# Shaping a nanobody against an archaeal glycogen synthase

The target is glycogen synthase from Candidatus Nanohaloarchaea, possibly just one domain of it: MKILVISRKLSDGEDVSEYVKYLTSYLADAGHKVTLAIFEQDCSSEFSERVSVEVFSSKFDSEDFYNRTMMLNNRVKSILEEYDFDLVHANDWSTVSAGISVSGRQEIPLFMTLHSTENQRGFANKHSSSISEMEWKGVYNSEKVFVNNKKSINSVLDDLDAPRDKVKLIDPISDHWPEKVLKTYRKALNREEGCRSFISMISNL

The starting binder is a 113-residue nanobody: DVQLQASGGGSVQAGGSLRLSCVASQNPVYIFRFGWYRQVPGSQRERVALIFAGITDYAGSVEGRFTISRDNAKNSIYLQMNNLKPEDSAVYYCRAERSKDYWGQGTQVTVSS

Predicted complex (target, then binder):
């Protein structure tokens, strides 16, 4: 499969970065073409020769964090000129706008990991309502939403009103957790291919 | 690919402390799940501690006595073992996981009563 993963930052020892590095390395080692799109690289370490890292940082220094994040999401669209993908996986609210756009433009399934929700983070930002809305849009547009722990399940179900059948607990401490992610990808692609084939067949009648 | 070298084992009296080290080469430690396992002859290896993505996990028999840690600059994983008991005597192995398992050669810990 040709897999796009989008994350905000690639940094040594940062929790989301470790998750993303581990998952993308696993997928690449399993023989998939993996592209990792990021807004900021704060490390020099290579973690896999087979993961293509695309950095979309720019000079939006005069904008607040939320507005800069939205502008950077818009720049990820340029990756569509070089690559096509079978699926896209966004990490947290900060990358979901790019994930939705790529999913819609290429007609591919979107997956999302919510490492935490804005409600779990205290809802104390002047943009918290907009951030929570982006989280909700990610849930709405995703084939599946991965969460790392039971607290995040409760927040996604209760605070974001997510359908239970969209939410999947994949604890990164558990054995074989990236294989569970990969199996979820494969299940969705088989469903999407079946649906497209059925629609095409009906259209020819 | 990663190569692991475990060290720091030895003999200690009950109530003592030891610090195990596992040095990785060829790849950074932070792209793997890391753990310490132990094996007594005639038994399967059991997981003692695990570290990944800001999360640590411990076997119930060692919780509160053992601490797993990581030093990215030294490309190393540690196990601080305090208040050691004779039942902690085993060969201790470090393990790195991604798509495959990579094991260190092990280091013997012997706790005398």
């Amino acid at each position: 499969m040709k897999i796009l993963v989008i994350s905000r930052k690639l940094s040594d020892g940062e929790d989301v970065s470790e998750y993303v590095k581990y998952l993308t390395s696993y997928l690449a080692d399993a023989g998939h073409k993996v592209t990792l799109a990021i807004f900021e690289q704060d490390c020099s370490s290579e973690f896999s020769e087979r993961v293509s890292v695309e950095v979309f940082s720019s000079k939006f220094d005069s904008e607040d964090f939320y507005n800069r994040t939205m502008m950077l999401n818009n720049r990820v669209k340029s990756i569509l000129e070089e690559y096509d993908f079978d699926l896209v996986h966004a990490n947290d609210w900060s990358t979901v706008s790019a994930g939705i756009s790529v999913s819609g433009r290429q007609e591919i399934p979107l997956f999302m990991t919510l490492h935490s929700t804005e409600n779990q983070r205290g809802f104390a930002n002047k943009h918290s309502s907009s951030i929570s809305e982006m989280e909700w849009k990610g849930v709405y547009n995703s084939e599946k939403v991965f969460v790392n722990n039971k607290k995040s399940i409760n927040s996604v179900l209760d605070d974001l009103d997510a359908p239970r059948d969209k939410v999947k607990l994949i604890d990164p401490i558990s054995d074989h957790w990236p294989e569970k992610v990969l199996k979820t990808y494969r299940k969705a692609l088989n469903r999407e291919e079946g649906c497209r084939s059925f629609i095409s067949m009906i259209s020819n009648l | 690919d990663v190569q692991l070298q475990a060290s720091g084992g030895g003999s200690v009296q009950a109530g003592g402390s030891l610090r195990l080290s596992c040095v990785a080469s060829q790849n950074p430690v932070y792209i793997f799940r890391f753990g310490w396992y132990r094996q007594v002859p005639g038994s399967q290896r059991e997981r003692v501690a695990l570290i990944f993505a800001g999360i640590t996990d411990y076997a119930g028999s060692v919780e509160g006595r053992f601490t797993i840690s990581r030093d990215n600059a030294k490309n190393s994983i540690y196990l601080q073992m305090n208040n050691l008991k004779p039942e902690d005597s085993a060969v201790y192995y470090c393990r790195a996981e991604r798509s495959k398992d990579y094991w260190g050669q092990g280091t013997q810990v012997t706790v005398s009563s």

The site spans target helix residues, including D15, E18, Y22, D29 and W177, and loops carrying D12, F47, N148 and D171 through D175. It mixes acidic side chains with aromatic and other hydrophobic surfaces. Numbering is sequential along each chain, without an antibody scheme.

Every structure and binding outcome here is computed, not measured. Each design changes the binder and is compared with the baseline, the best design so far.

## Design 1: E97K+R98V

Problem: In CDR3, E97 and R98 hydrogen-bond to target Y22 through their backbones. R98 also forms a salt bridge with target D29. What happens to predicted binding with E97K+R98V?

Solution: It gets much weaker, and no reliable pose emerges. Valine cannot replace the salt bridge, a plausible cost, though either change could be responsible.

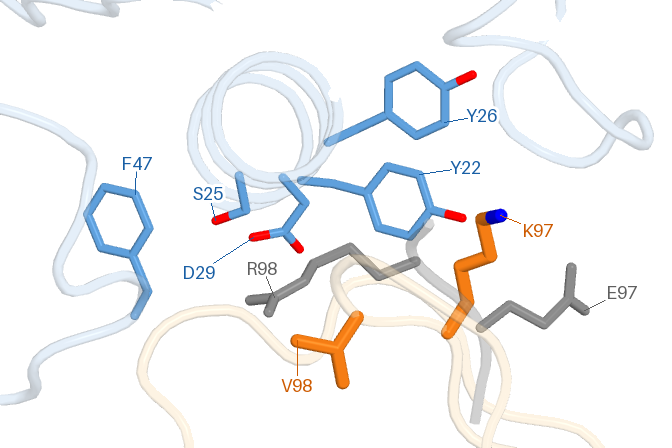
E97K+R98V overlaid on the baseline pose near target Y22 and D29, with old side chains gray, new ones orange and target residues blue. Here and below, any dashes link polar atoms that lie close in one sampled model; a bond that most other predictions lack is treated as absent in the text.

## Design 2: F52R

Problem: F52 in CDR2 nestles among target E18, Y19, Y22, P172 and W177. How would you describe the predicted impact of F52R on binding?

Solution: Strongly negative. The model finds no convincing placement, probably because this largely hydrophobic pocket suits a flat ring better than a flexible, charged chain.

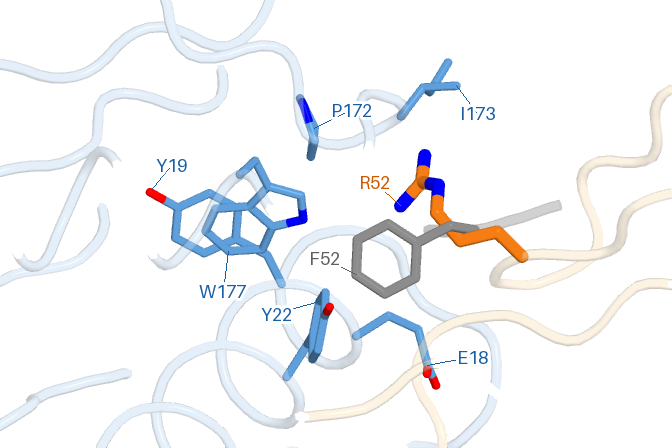
F52R among target Y19, Y22, P172 and W177.

## Design 3: G54R

Problem: G54 in CDR2 makes a backbone hydrogen bond to target D15. What's the verdict on G54R?

Solution: Very favourable: predicted binding improves greatly, making this the baseline. R54 keeps only that backbone bond, while binder Y30 shifts from target D12 toward E18, K21 and F47. Added positive charge may suit the acidic surroundings, but no new contact from R54 explains the gain.

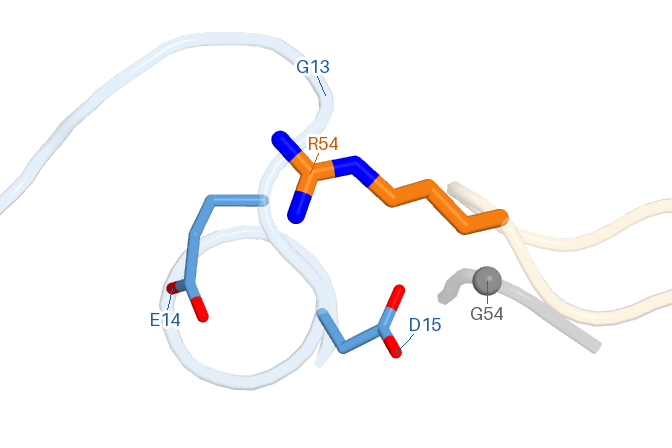
G54R beside target G13, E14 and D15.

## Design 4: I31T

Problem: I31 in CDR1 has no consistent target contact in this baseline. After I31T, is the binder predicted to bind more or less avidly?

Solution: Far less avidly, with no dependable pose. The contacts don't explain why.

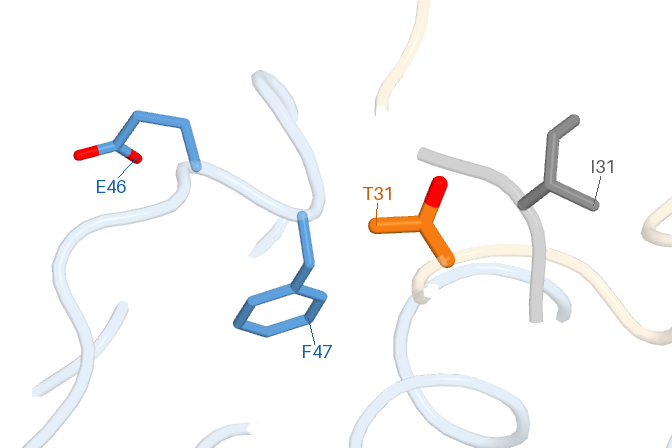
I31T overlaid on the baseline pose near target E46 and F47.

## Design 5: P28G+I31T+I55K

Problem: P28 and I31 in CDR1 make no lasting target contact, while I55 in CDR2 rests against target D15. Which label fits the prediction for P28G+I31T+I55K: beneficial, detrimental or neutral?

Solution: Detrimental. G28 stays uninvolved, T31 meets target F47, and K55 forms a salt bridge with target D171 and a hydrogen bond to the N148 backbone. Binder Y30 loses its bonds to target E18 and K21, which may outweigh those additions.

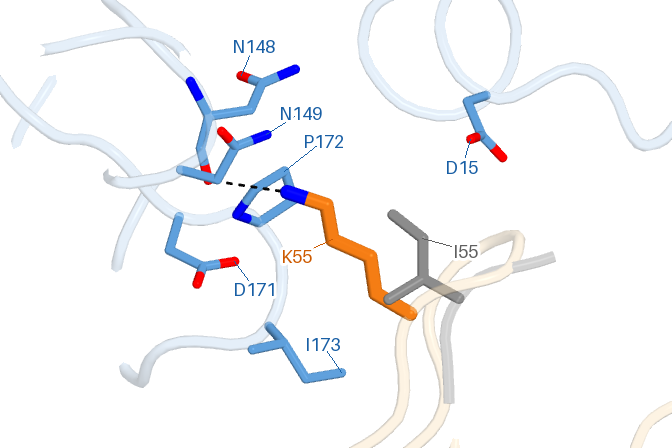
I55K near target N148, D171 and P172.

## Design 6: I31T+I55K

Problem: This time binder P28 stays, while the uninvolved I31 and the I55 touching target D15 change. Is I31T+I55K expected to gain or lose affinity against the baseline?

Solution: It loses predicted affinity. The main new contacts and Y30's lost bonds recur, so P28G seems to matter little. The drop is smaller than with I31T alone, suggesting that K55's link to target D171 helps.

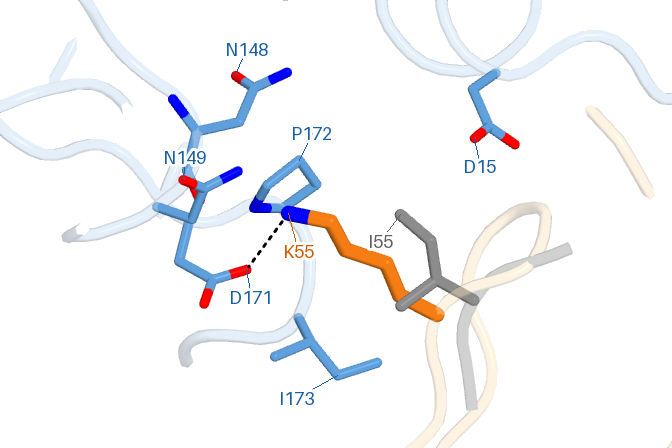
I55K with target D15, N148 and D171.

## Design 7: R33Q+I55L

Problem: R33 in CDR1 hydrogen-bonds to the backbone of target P172 and S174 and pairs with D175. Binder I55 touches target D15. What happens to predicted binding with R33Q+I55L?

Solution: It weakens. Q33 keeps the backbone bonds but lacks the charge for a salt bridge, and L55 settles against target P172 and I173. The missing charge may contribute, although Y30 also loses its bonds to target E18 and K21.

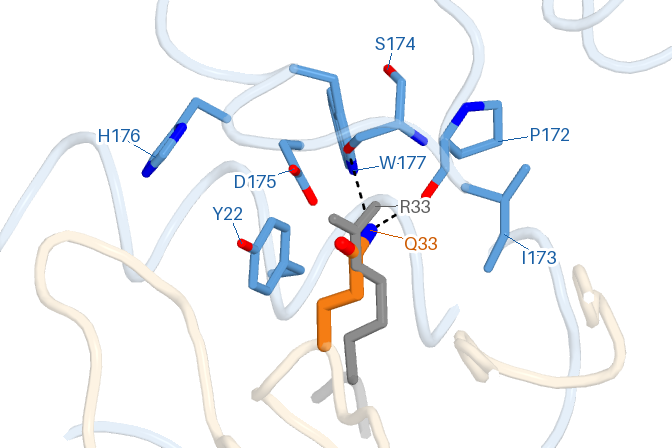
R33Q beside target Y22, P172, S174 and D175.

## Design 8: Y30H+I31T+R54G

Problem: Y30 in CDR1 hydrogen-bonds to target E18 and K21 and touches F47. Binder I31 has no regular partner, and R54 bonds to target D15 through its backbone. What is the predicted impact of Y30H+I31T+R54G?

Solution: Positive, and this becomes the baseline. H30 lies against target K21, T31 meets F47, and G54 keeps the D15 bond. Binder F52 gains contact with target W177, and binder A53 bonds to E18. The loops may seat better together, but no single change can take credit. Notably, I31T fares differently with different neighbours.

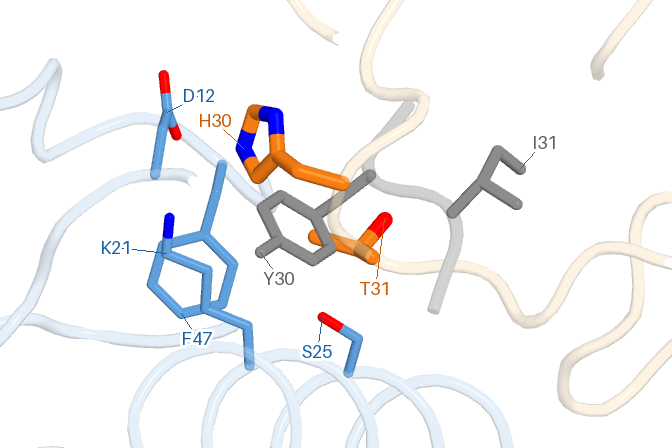
Y30H+I31T near target D12, K21 and F47, with the earlier binder overlaid on the new pose.

## Design 9: A53F+R98I+S99D

Problem: A53 in CDR2 bonds to target E18 through its backbone. In CDR3, R98 lies along target Y22, S25 and Y26, and both R98 and S99 bond to D29. What's the verdict on A53F+R98I+S99D?

Solution: Very unfavourable, with much weaker predicted binding and no trustworthy pose. Removing a positive charge and adding a negative one beside target D29 probably turns attraction into repulsion. The bulky F53 may also interfere.

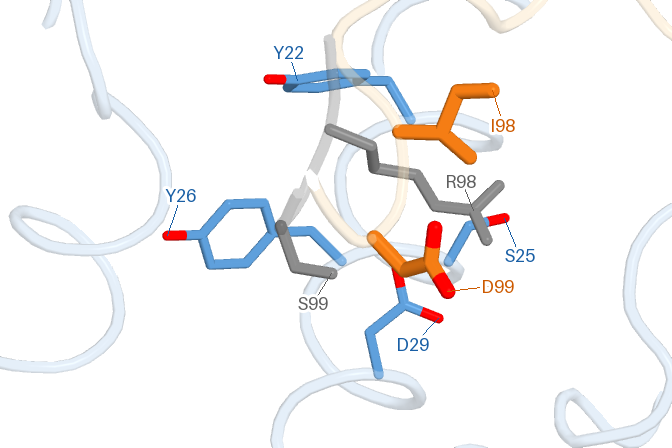
R98I+S99D overlaid on the baseline pose near target Y22, Y26 and D29.

## Design 10: R33K+A53R+R98S

Problem: Binder R33 grips the target backbone from P172 to S174 and pairs with D175. Binder A53 bonds to target E18, and R98 pairs with D29. After R33K+A53R+R98S, is modelled binding more or less avid?

Solution: Much less avid, and the placement is uncertain. Serine cannot reproduce R98's salt bridge and lysine offers fewer hydrogen-bond donors than arginine, but the three effects cannot be separated.

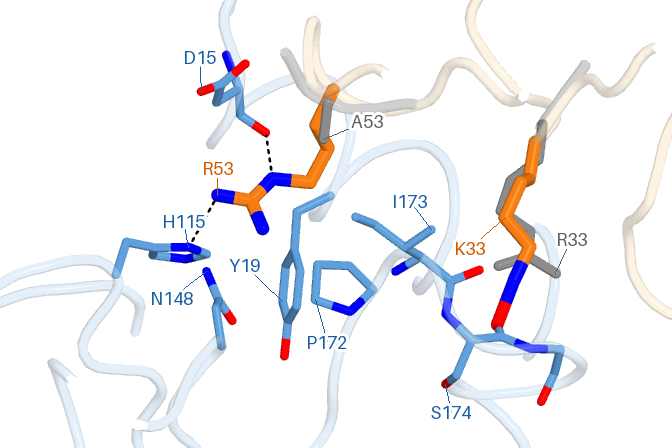
R33K+A53R near target D15, Y19, I173 and D175.

## Design 11: L50W

Problem: L50 in CDR2 makes a hydrophobic contact with target I173. Is L50W predicted to be beneficial, detrimental or neutral?

Solution: Strongly detrimental. W50 still touches I173 and gains no other partner. The larger ring may fit poorly, though the contacts alone don't account for the drop.

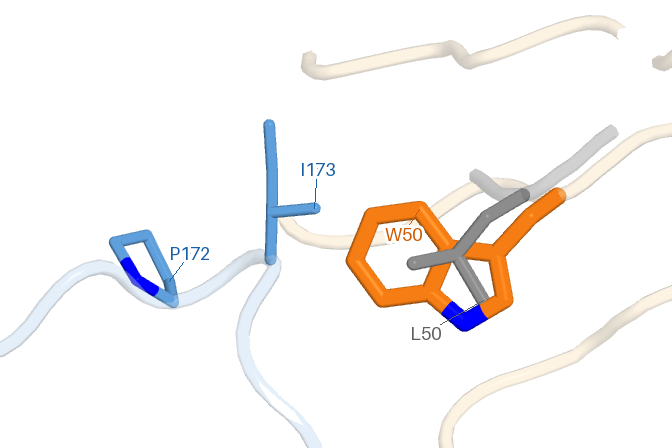
L50W against target P172 and I173.

## Design 12: G54S

Problem: Binder G54 holds target D15 with one backbone hydrogen bond. Does G54S gain or lose predicted affinity?

Solution: Neither; predicted affinity is about the same, and the baseline stays. Serine adds a side-chain bond to D15, perhaps merely replacing bonds to water. Glycine, arginine and serine all preserve the backbone bond.

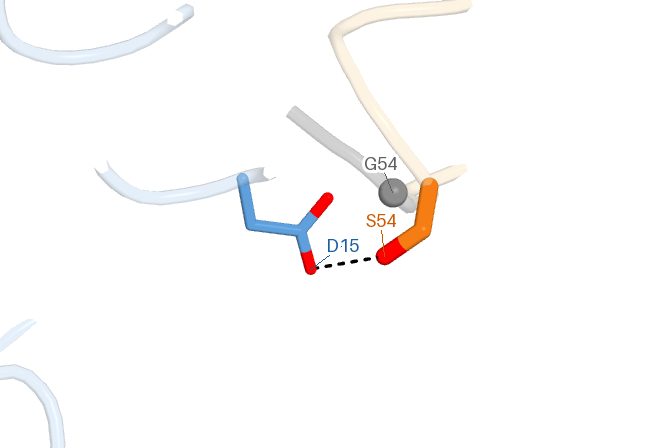
G54S next to target D15.

## Design 13: T31L

Problem: T31 in CDR1 sits against target F47. What happens to predicted binding if we go with T31L?

Solution: It gets weaker. L31 leaves F47 and only grazes target K21, Y22 and E46, while binder E97 loses its bond to Y22. In this version of the loop, the smaller threonine seems to fit better.

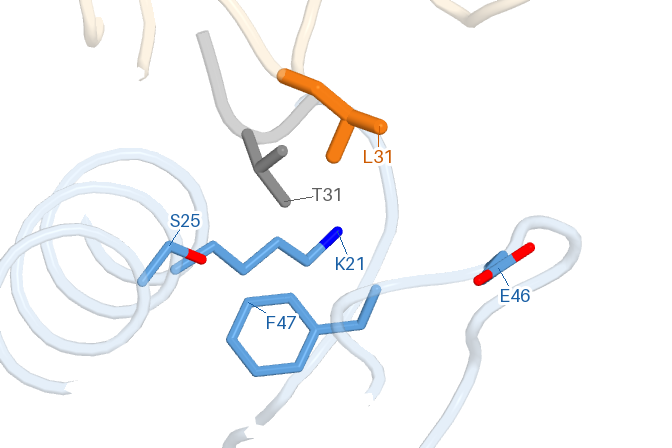
T31L near target K21, E46 and F47.

## Design 14: E97L+S99T

Problem: In CDR3, E97 hydrogen-bonds to target Y22, while S99 touches Y26 and bonds to D29. How would you describe the predicted impact of E97L+S99T?

Solution: Sharply negative, with no credible pose. Leucine's side chain cannot hydrogen-bond, and threonine's extra methyl might crowd the D29 contact. Either could matter.

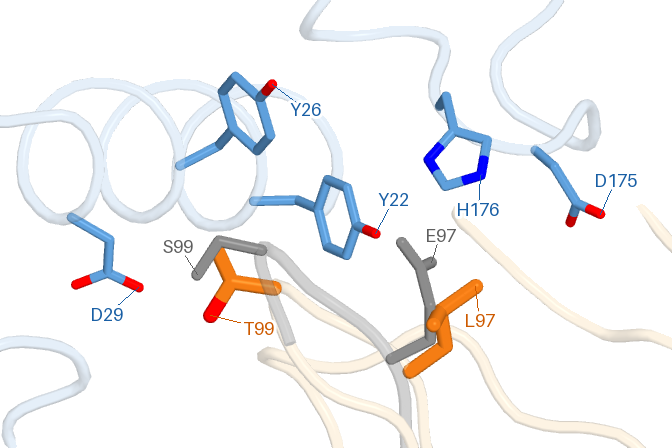
E97L+S99T near target Y22, Y26 and D29.

## Design 15: R33W

Problem: Binder R33 leans on target Y22, pairs with D175 and bonds to the backbone of P172, I173 and S174. What's the verdict on R33W?

Solution: Very unfavourable: predicted binding falls steeply. W33 touches Y22 and I173, but of those polar links only the P172 bond survives. Binder G54 also loses target D15. Aromatic bulk appears a poor substitute for arginine's charge and multiple donors.

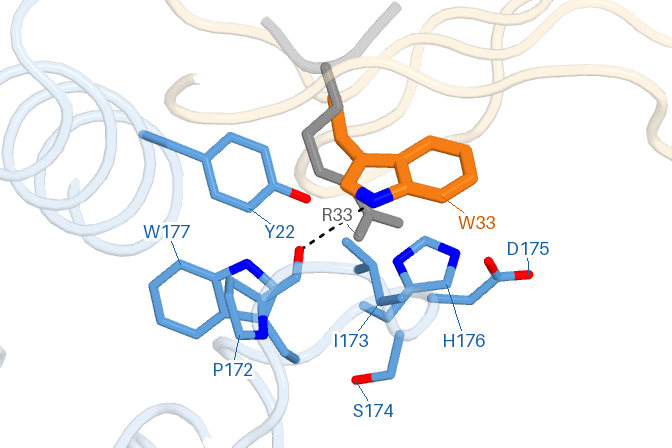
R33W among target Y22, P172, I173 and D175.

## Design 16: R33K+R98T

Problem: Binder R33 holds the target loop from P172 to D175, and R98 spans the helix from Y22 to D29. After R33K+R98T, is binding expected to be more or less avid?

Solution: Far less avid, in the model. K33 keeps backbone bonds to target I173 and S174 but loses P172 and D175, and T98 only brushes Y22. Loosening both anchors together is the likely cause.

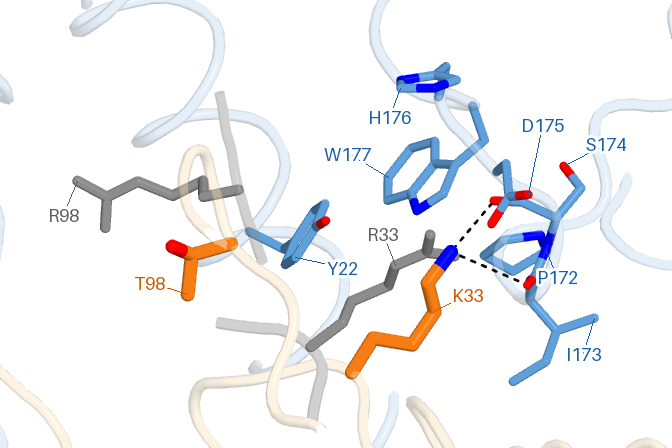
R33K+R98T with target Y22, I173, S174 and D175.

## Design 17: I55V+D57F+S99G

Problem: I55 and D57 in CDR2 both touch target I173, and binder S99 bonds to target D29. Is the prediction for I55V+D57F+S99G beneficial, detrimental or neutral?

Solution: Severely detrimental, without a well-defined pose. Glycine removes the hydroxyl that can engage D29, and the other changes reshape the surface facing I173. Their individual costs are unknown.

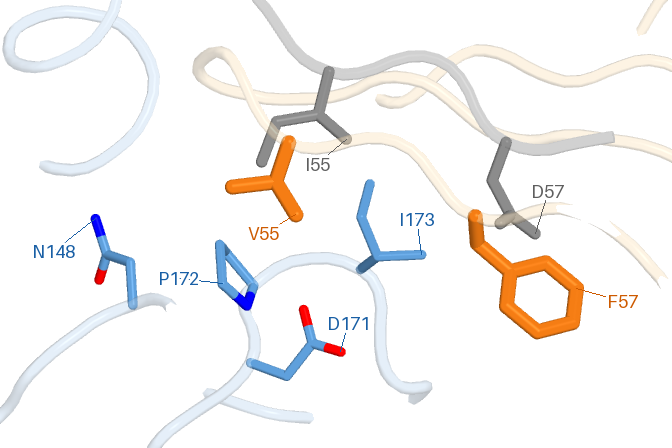
I55V+D57F near target D171, P172 and I173.

## Design 18: F34Y+I55K

Problem: F34 in CDR1 makes no persistent target contact, and I55 in CDR2 touches target I173. Does F34Y+I55K gain or lose predicted affinity?

Solution: It gains predicted affinity and becomes the baseline. Y34 still has no target partner. K55 lays its hydrocarbon stem along target P172 and I173, forms a salt bridge with D171 and bonds to the N148 backbone. That makes lysine the likelier contributor, consistent with design 6, although an indirect effect of Y34 remains possible.

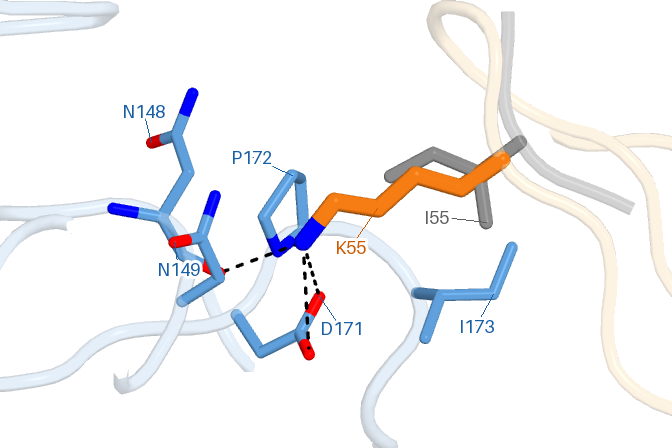
I55K beside target N148, D171, P172 and I173.

## What the predictions favor

The best design overall is design 18, which carries Y30H+I31T+F34Y+I55K relative to the start. It has a confidently modelled interface and far better predicted binding than the starting nanobody.

Its sequence is: DVQLQASGGGSVQAGGSLRLSCVASQNPVHTFRYGWYRQVPGSQRERVALIFAGKTDYAGSVEGRFTISRDNAKNSIYLQMNNLKPEDSAVYYCRAERSKDYWGQGTQVTVSS

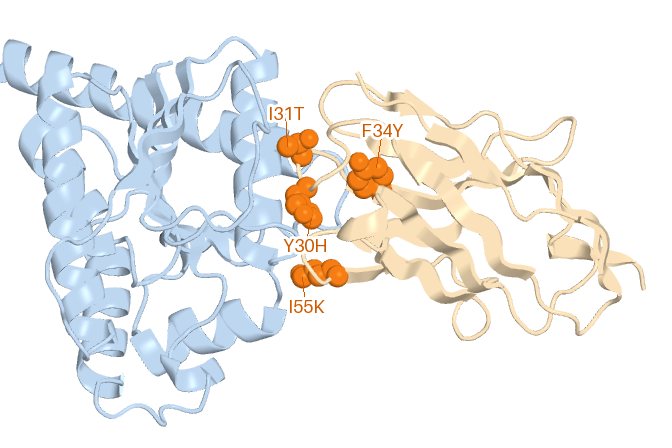
The final complex, with the target pale blue, the binder pale orange and side chains that differ from the start as orange spheres.

The predictions favor an aromatic core ringed by polar anchors. Binder F52 fills the pocket formed by target Y19, Y22, P172 and W177, and the moderately sized L50 covers I173. Arginine at binder position 33 supplies hydrogen bonds to the target's P172–S174 backbone.

Around that core, positive side chains meet target acids: K55 with D171, R98 with D29, and framework R47 and R70 with D175 and E18. Binder E97 and S99 add hydrogen bonds to target Y22 and D29, though these CDR3 positions are only tested in combinations. H30 and T31 work together near target D12 and F47, while position 54 accepts several side chains and bonds to D15 through its backbone.

The predictions argue against arginine at binder position 52, tryptophan at 33 or 50, leucine at 31, and combinations that strip away the partners of target D29.